Substitutions in a minibinder directed at a TIGR02301 family protein

The target was a TIGR02301 family protein from Pseudohoeflea suaedae.

Target sequence: MFAFVGIGVVDAAKAQSVSTATPAEVTGATRYDKKLLRLAEILGSLQYLRNLCGETGESVWRETMEKLLDAEAPDDELRHERLTAGYNRGFRTFASVYTSCSDAAVEAEARYRGEGESLTADIVARYGN

Starting binder sequence: MKYNFKNQYEYAEYLAEKEMKKNPKLKKFYGIILIALLLIGFESKEEAVKFLYKYLDIIEKKQ

The predicted pose of the binder on its target:
């Protein structure tokens, strides 16, 4: 029998036998919310990059984000605020790096559109697991 | 009609709402469907419809 013996072995054995999981949390909703938060960040980044490299003054990704919020957080103020913060964080990510359209900014937009496309498919495929 | 990003948004919204009327259980996917349609950047109504039904097929298989 291999024994992991040390001064803290009693605590290690207790930690090994007891996962300090958060089983009371809605785990499925938590995993979904992480994906949704990333999606919100992507929309914010795309809004900045779209205005930088596309039509200036366009707000389509922001409007689409508002539709997402209405569908996902109609009566959940905290969730609404978290998703909105994610969107704003995504916007700031590229506003702090790119001030004019460049090949790098164009490539970033393409990468984020691709990630967003994969993420929406994953959300739908995993919904209700 | 000439397709720019605003017109794509308007048509994507129309399509998504039309499908939500057919199946109210899809209302919770409205935001995701709208986002997905805009991400592909369709250049014609036919492209938008093809993508939408591909996406709806995935959703309906889970029901």
């Amino acid at each position: 029998m291999f024994a992991f013996v040390g001064i803290g072995v009693v605590d290690a054995a207790k930690a090994q036998s007891v996962s300090t999981a958060t089983p009371a949390e809605v785990t499925g909703a938590t995993r979904y919310d992480k994906k949704l938060l990333r999606l919100a960040e992507i929309l914010g980044s795309l809004q900045y990059l779209r205005n930088l490299c596309g039509e200036t003054g366009e707000s389509v990704w922001r409007e689409t984000m508002e539709k997402l919020l209405d569908a996902e957080a109609p009566d959940d103020e905290l969730r609404h605020e978290r998703l909105t913060a994610g969107y704003n964080r995504g916007f700031r990510t590229f506003a702090s790096v790119y001030t004019s359209c460049s090949d790098a900014a164009v490539e970033a937009e393409a990468r984020y559109r691709g990630e967003g496309e994969s993420l929406t498919a994953d959300i739908v495929a995993r919904y209700g697991n | 009609m000439k397709y720019n990003f605003k017109n794509q948004y308007e048509y994507a919204e129309y399509l998504a709402e039309k499908e939500m009327k057919k199946n109210p259980k899809l209302k919770k996917f409205y935001g995701i469907i709208l986002i997905a349609l805009l991400l592909i950047g369709f250049e014609s109504k036919e492209e938008a419809v093809k993508f939408l039904y591909k996406y709806l097929d995935i959703i309906e298989k889970k029901q």

All structures and binding effects described here were predicted by computation, and none was measured experimentally.

Design 1 combined the binder substitutions Y9K and I35A. Y9, in helix 1, had rested against target V60, E63 and T64, and I35, in helix 2, against target L39, L43, T64 and L68. After these substitutions, the predicted affinity was higher, and the design became the current lead. K9 formed a salt bridge with target E63, A35 only grazed target T64, and binder E13 lost its salt bridge with target K67. The new charge pair may have outweighed the lost hydrophobic contact, although neither substitution was tested alone.

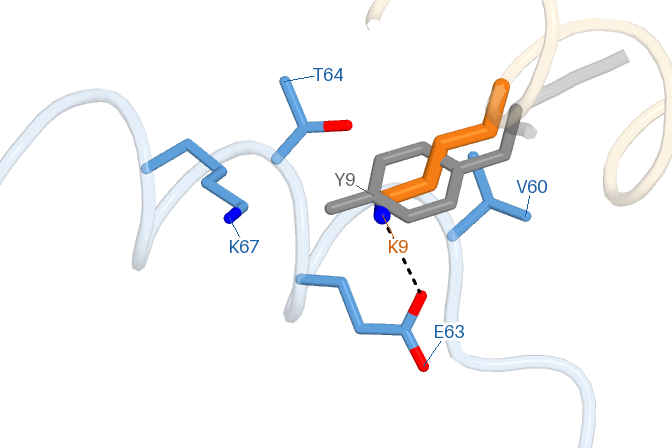
Y9K with target V60, E63, T64 and K67, showing the old side chain in gray, the new one in orange and target residues in blue. The close-ups each come from a single predicted structure, whose polar contacts are dashed; the text follows the consensus of the predictions, so the two can differ.

Design 2 introduced L39W and Y55N. Binder L39 had contacted target W61, R113 and G116, while Y55, in helix 3, had lain against target T120, A121 and V124 and hydrogen-bonded to T120 and the E117 backbone. Carrying both substitutions, the binder was predicted to be severely impaired relative to the current lead. No reliable bound arrangement emerged, so the new contacts were unknown. Tryptophan may have been too bulky, or asparagine too short and polar to replace the tyrosine ring.

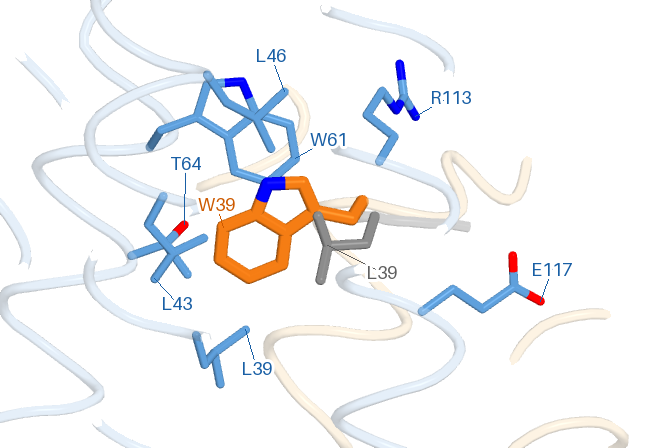
L39W, superimposed on the earlier design's pose, with target L39, L43, L46, W61, T64, R113 and E117.

Design 3 made the substitutions K6F and E13A in helix 1, where K6 had only brushed target V60, and E13 target K67. The predicted effect was to reduce binding. F6 met target E55 and E58, A13 made no stable contact, and binder K9 lost its packing against target E63. Placing a nonpolar ring where a positive charge had been, near acidic residues, may have been unfavorable, as may removing a negative charge near target K67.

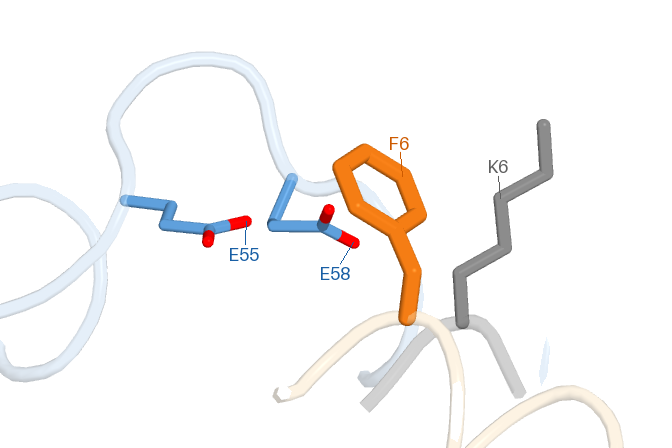
K6F with target E55 and E58.

Design 4 carried F5L alone. This helix 1 phenylalanine had touched target R50, E58, V60, W61 and R113. The variant was predicted to bind more strongly than the current lead and replaced it. L5 retained target R50, V60 and W61, and binder K62 gained contact with target N129. A smaller, branched side chain probably fitted this partly charged site better than a rigid ring, despite its shorter reach.

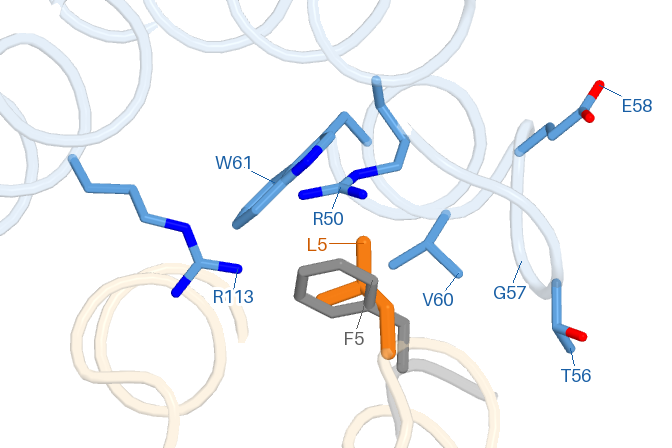
F5L with target R50, T56, G57, E58, V60, W61 and R113.

Design 5 paired K9R with A35M. K9 had contacted target V60 and formed a salt bridge with target E63, whereas A35 had scarcely reached target T64. After the substitutions, the computed affinity was much lower. R9 kept the bridge but lay near the like charge of target K67, and M35 reached target L39, L43 and T64. Binder Y30 and Y55 both lost contacts. Charge repulsion, or displacement of the helices by the long methionine, could have accounted for the decline.

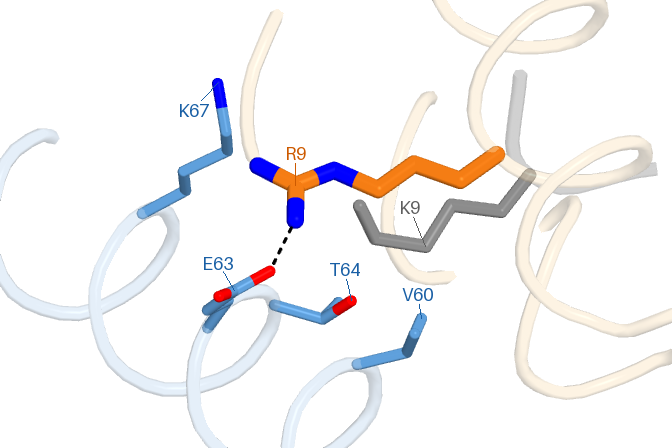
K9R with target V60, E63, T64 and K67.

Design 6 tested F29M in helix 2, where the ring had rested on target G128. Carrying methionine, the binder was essentially unchanged in predicted binding, and the current lead was retained. M29 contacted target V124 instead, while binder Y55 lost its hydrogen bonds to target T120 and the A121 backbone. The new hydrophobic contact may have roughly offset these losses.

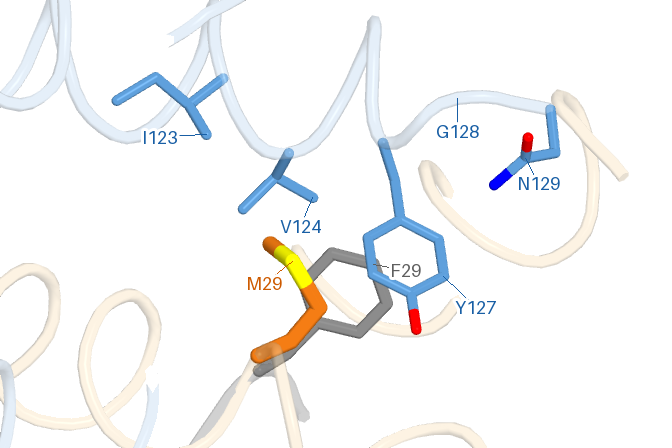
F29M with target I123, V124, Y127, G128 and N129.

Design 7 combined Y30L in helix 2 with F51R in helix 3. Y30 had lain against target K67, and F51 had made no lasting target contact. The pair reduced modelled binding relative to the current lead. Neither new residue engaged the target steadily, and binder I32 and Y55 lost contact with target T120, although binder E17 gained a salt bridge with target K67. Removing the tyrosine contact may have been costly, or arginine may have disturbed the binder's own packing.

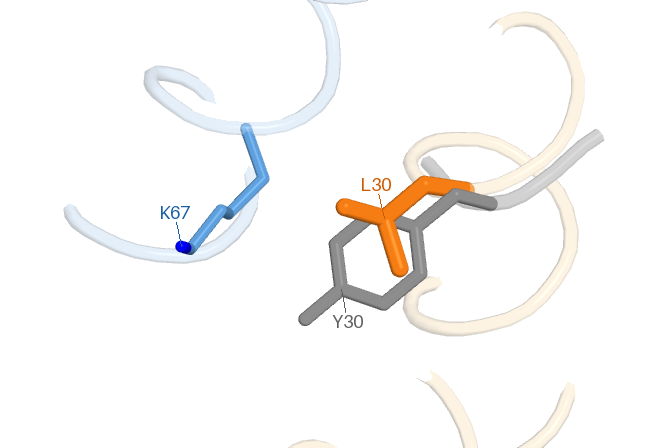
Y30L with target K67.

Design 8 introduced K28Y and L39F in helix 2. K28 had lightly touched target E72 and N129, and binder L39 had contacted target W61, G116 and E117. The variant was expected to bind about as strongly as the current lead and was not adopted. Y28 only grazed target E72. F39 kept the backbone hydrogen bond to target R113 and extended to target L39, I42, L43, L46 and T120. The pocket apparently had room for a phenyl ring, but the contacts did not explain why filling it brought no gain.

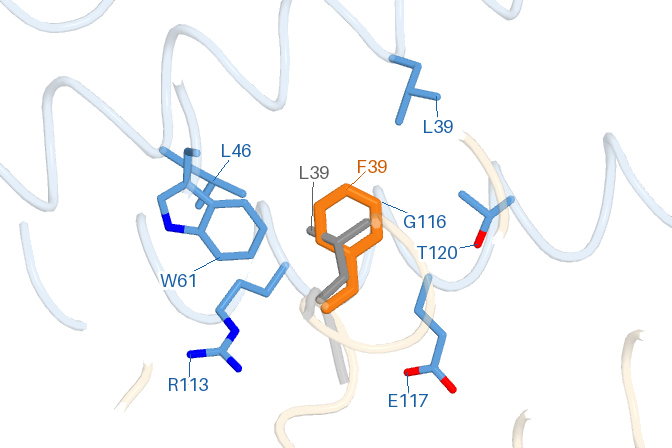
L39F with target L39, L46, W61, R113, G116, E117 and T120.

Design 9 carried L39A and Y55L. Binder L39 had occupied the pocket beside target W61, G116 and E117, and Y55 had covered target T120, A121 and V124, with hydrogen bonds to T120 and the A121 backbone. After both substitutions, the predicted affinity was far lower. A39 made only a backbone hydrogen bond to target R50, while L55 kept the tyrosine's packing partners without its hydrogen bonds. Emptying the hydrophobic pocket was a likely cause, although its effect was not separated from that of Y55L.

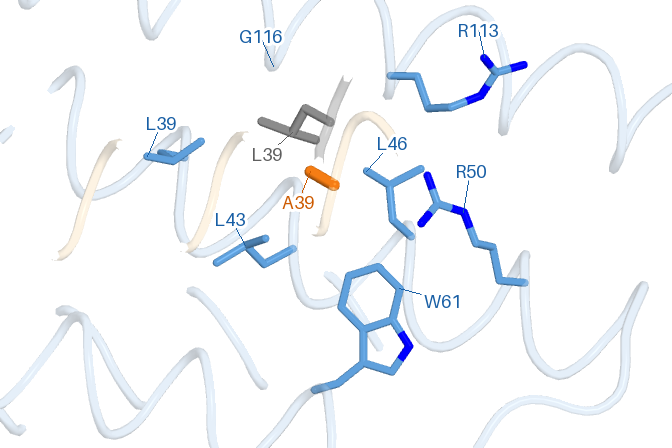
L39A with target L39, L43, L46, R50, W61, R113 and G116.

Design 10 combined L5W, K9Y, I32Y and L34Y. L5 had touched target R50, V60 and W61; K9, target V60 and E63; I32, target L68, T120 and I123; and L34, target K67. Carrying these aromatic residues, the binder was greatly impaired in computed binding. W5 retained only target R50, and Y9 lacked the salt bridge. Binder Y32 made broad contacts and hydrogen-bonded to target Y32 and E72, and Y34 added target T64. The losses in helix 1 plausibly dominated, in keeping with designs 1 and 4, but crowding in helix 2 could also have contributed.

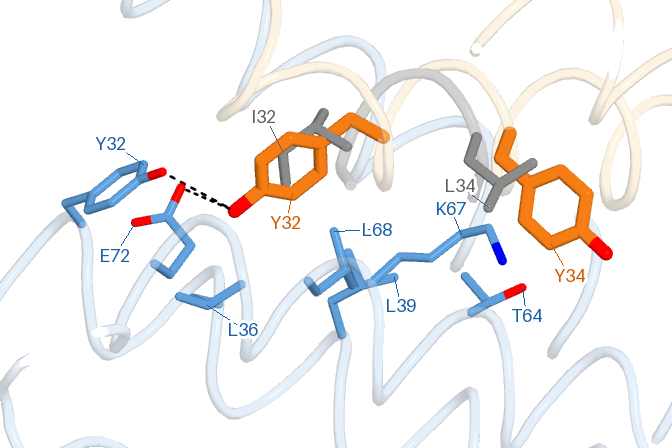
I32Y and L34Y with target Y32, L36, L39, T64, K67, L68 and E72.

Design 11 paired N4T with A36G. N4, in a loop, had made no stable target contact, and A36, in helix 2, had rested on target T120. The substitutions did essentially nothing to predicted binding and were not kept. T4 remained disengaged and G36 hardly reached target T120. Binder F29 gained contact with target V124, perhaps compensating for contacts lost by binder Y55 and K62.

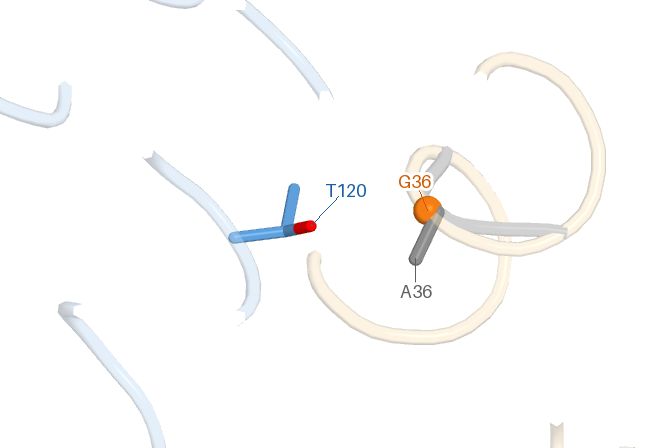
A36G with target T120.

Design 12 introduced G31V and Y55M. G31, in helix 2, had only skimmed target K67, L68 and A71, while Y55 had engaged target T120, A121 and V124. The variant was predicted to bind about as well as the current lead, which stayed in place. V31 settled against target K67 and L68, M55 kept only target V124, and binder E13 regained its salt bridge with target K67. These gains may have balanced the loss of the tyrosine.

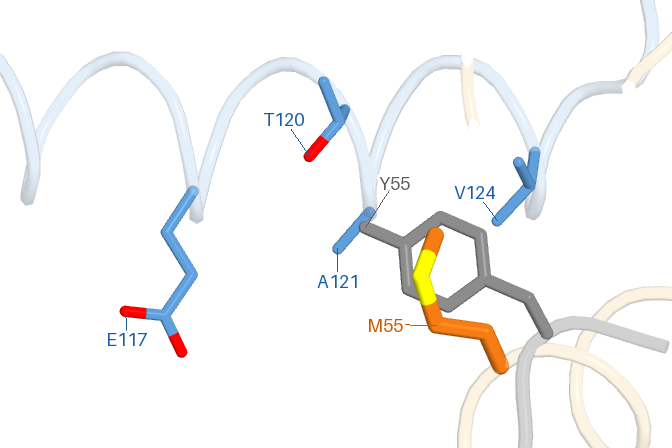
Y55M with target E117, T120, A121 and V124.

Design 13 combined G31I with K62S. G31 had made only the glancing contacts just described, and K62, in the C-terminal loop, had touched target N129 and hydrogen-bonded to the target A125 backbone. After the substitutions, the modelled affinity was higher, and this design became the current lead. I31 lay against target K67, L68 and A71, and S62 against target A125. Binder E13 paired with target K67, and binder F29 and I32 reached target V124. Isoleucine probably filled space left empty by glycine and may have stabilized the helix, but a contribution from serine could not be excluded.

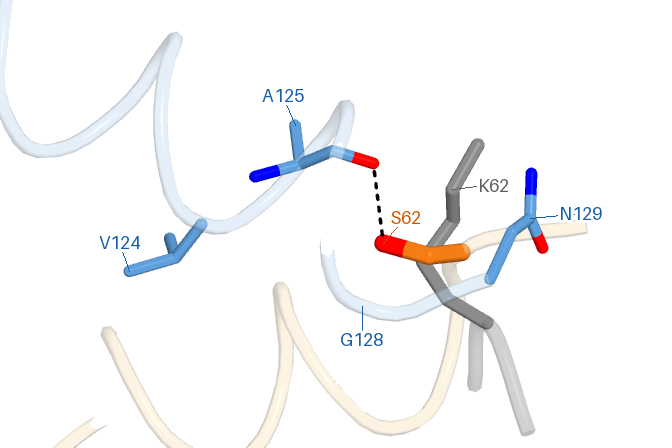
K62S with target V124, A125, G128 and N129, with the old binder superimposed on the new pose.

Design 14 tested L56V at a helix 3 position that had no persistent target contact. Carrying valine, the binder was about unchanged in predicted binding, and the substitution was not retained. V56 likewise stayed off the interface, which probably explained the tolerance of this conservative change.

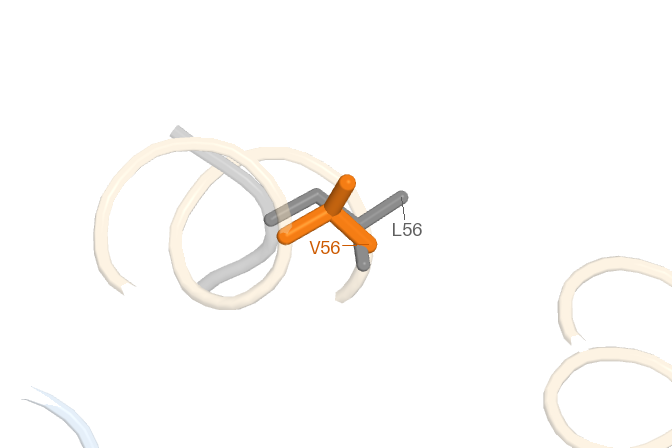
L56V, with no target residue near enough to be drawn.

Design 15 carried F29M, A35I, I58L and Q63N. F29 had contacted target V124 and G128, and I58 target V124 and A125. A35 had grazed target T64 and T120, and Q63 target N129. Together the substitutions improved predicted binding, and all were carried forward. M29 spread across target I123, V124, Y127 and G128, and I35 recovered target L39, L43, T64 and L68. L58 met target A121, N63 brushed target A125 and R126, and binder K28 and I59 gained hydrogen bonds to the target's C-terminal end. Fuller hydrophobic packing and these bonds probably helped. No single substitution could be credited, particularly as F29M alone had been neutral and I35A had been part of an earlier improvement.

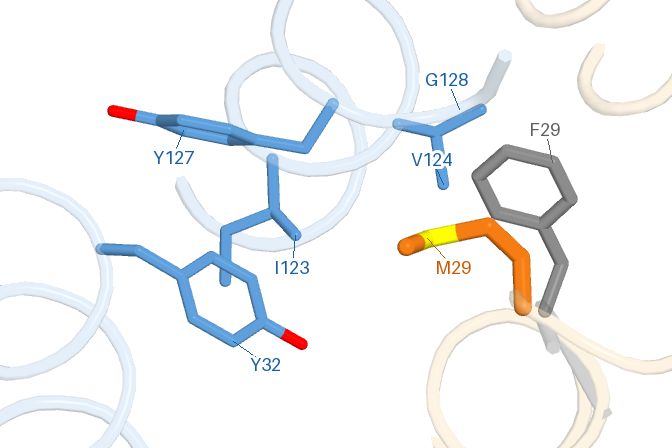
F29M with target Y32, I123, V124, Y127 and G128.

Design 16 made the substitution L5F, where leucine had contacted target R50, E58, V60 and W61. The variant was predicted to bind less strongly than the current lead. F5 lost target R50 and kept the other partners. Together with design 4, this suggested that leucine fitted the site better in two different backgrounds.

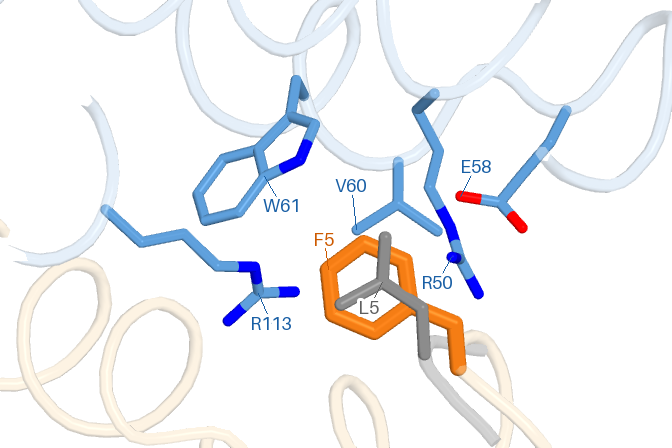
L5F with target R50, E58, V60, W61 and R113.

Design 15 was the best overall, with a confidently modelled interface and far better predicted binding than the starting binder. It differed from the start by F5L, Y9K, F29M, G31I, I58L, K62S and Q63N.

Final binder sequence: MKYNLKNQKEYAEYLAEKEMKKNPKLKKMYIIILIALLLIGFESKEEAVKFLYKYLDLIEKSN

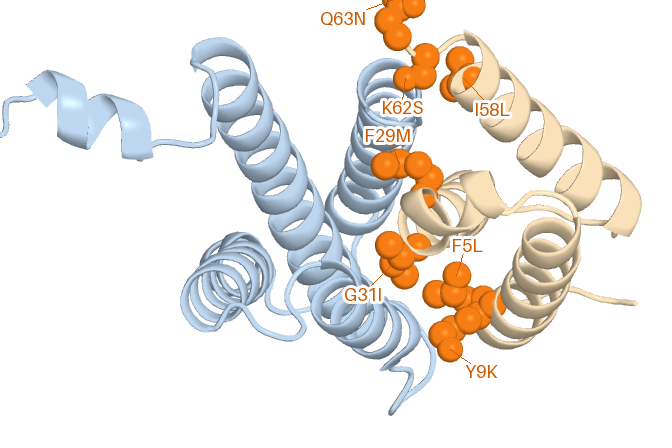
The final complex, with the target in pale blue, the binder in pale orange and side chains that differ from the start as orange spheres.

The predictions favored a hydrophobic face on binder helix 2, with M29 and I32 near target I123 and V124, I31 and I35 near target L68, and L38 and L39 beside target W61. In helix 1 they favored leucine over phenylalanine at position 5, the best-isolated preference, and complementary charges, with K9 facing target E63 and E13 facing target K67. In helix 3, Y55 supplied both packing and hydrogen bonds around target T120, although methionine was tolerated alongside G31V. Binder position 39 appeared to suit leucine or phenylalanine, and position 35 alanine or isoleucine. On the less certain evidence of combined substitutions, the predictions disfavored alanine or tryptophan at binder position 39, arginine at 9 together with methionine at 35, a nonpolar ring beside target E55 and E58, and several added aromatic residues at once. More extensive contact did not by itself ensure better predicted binding.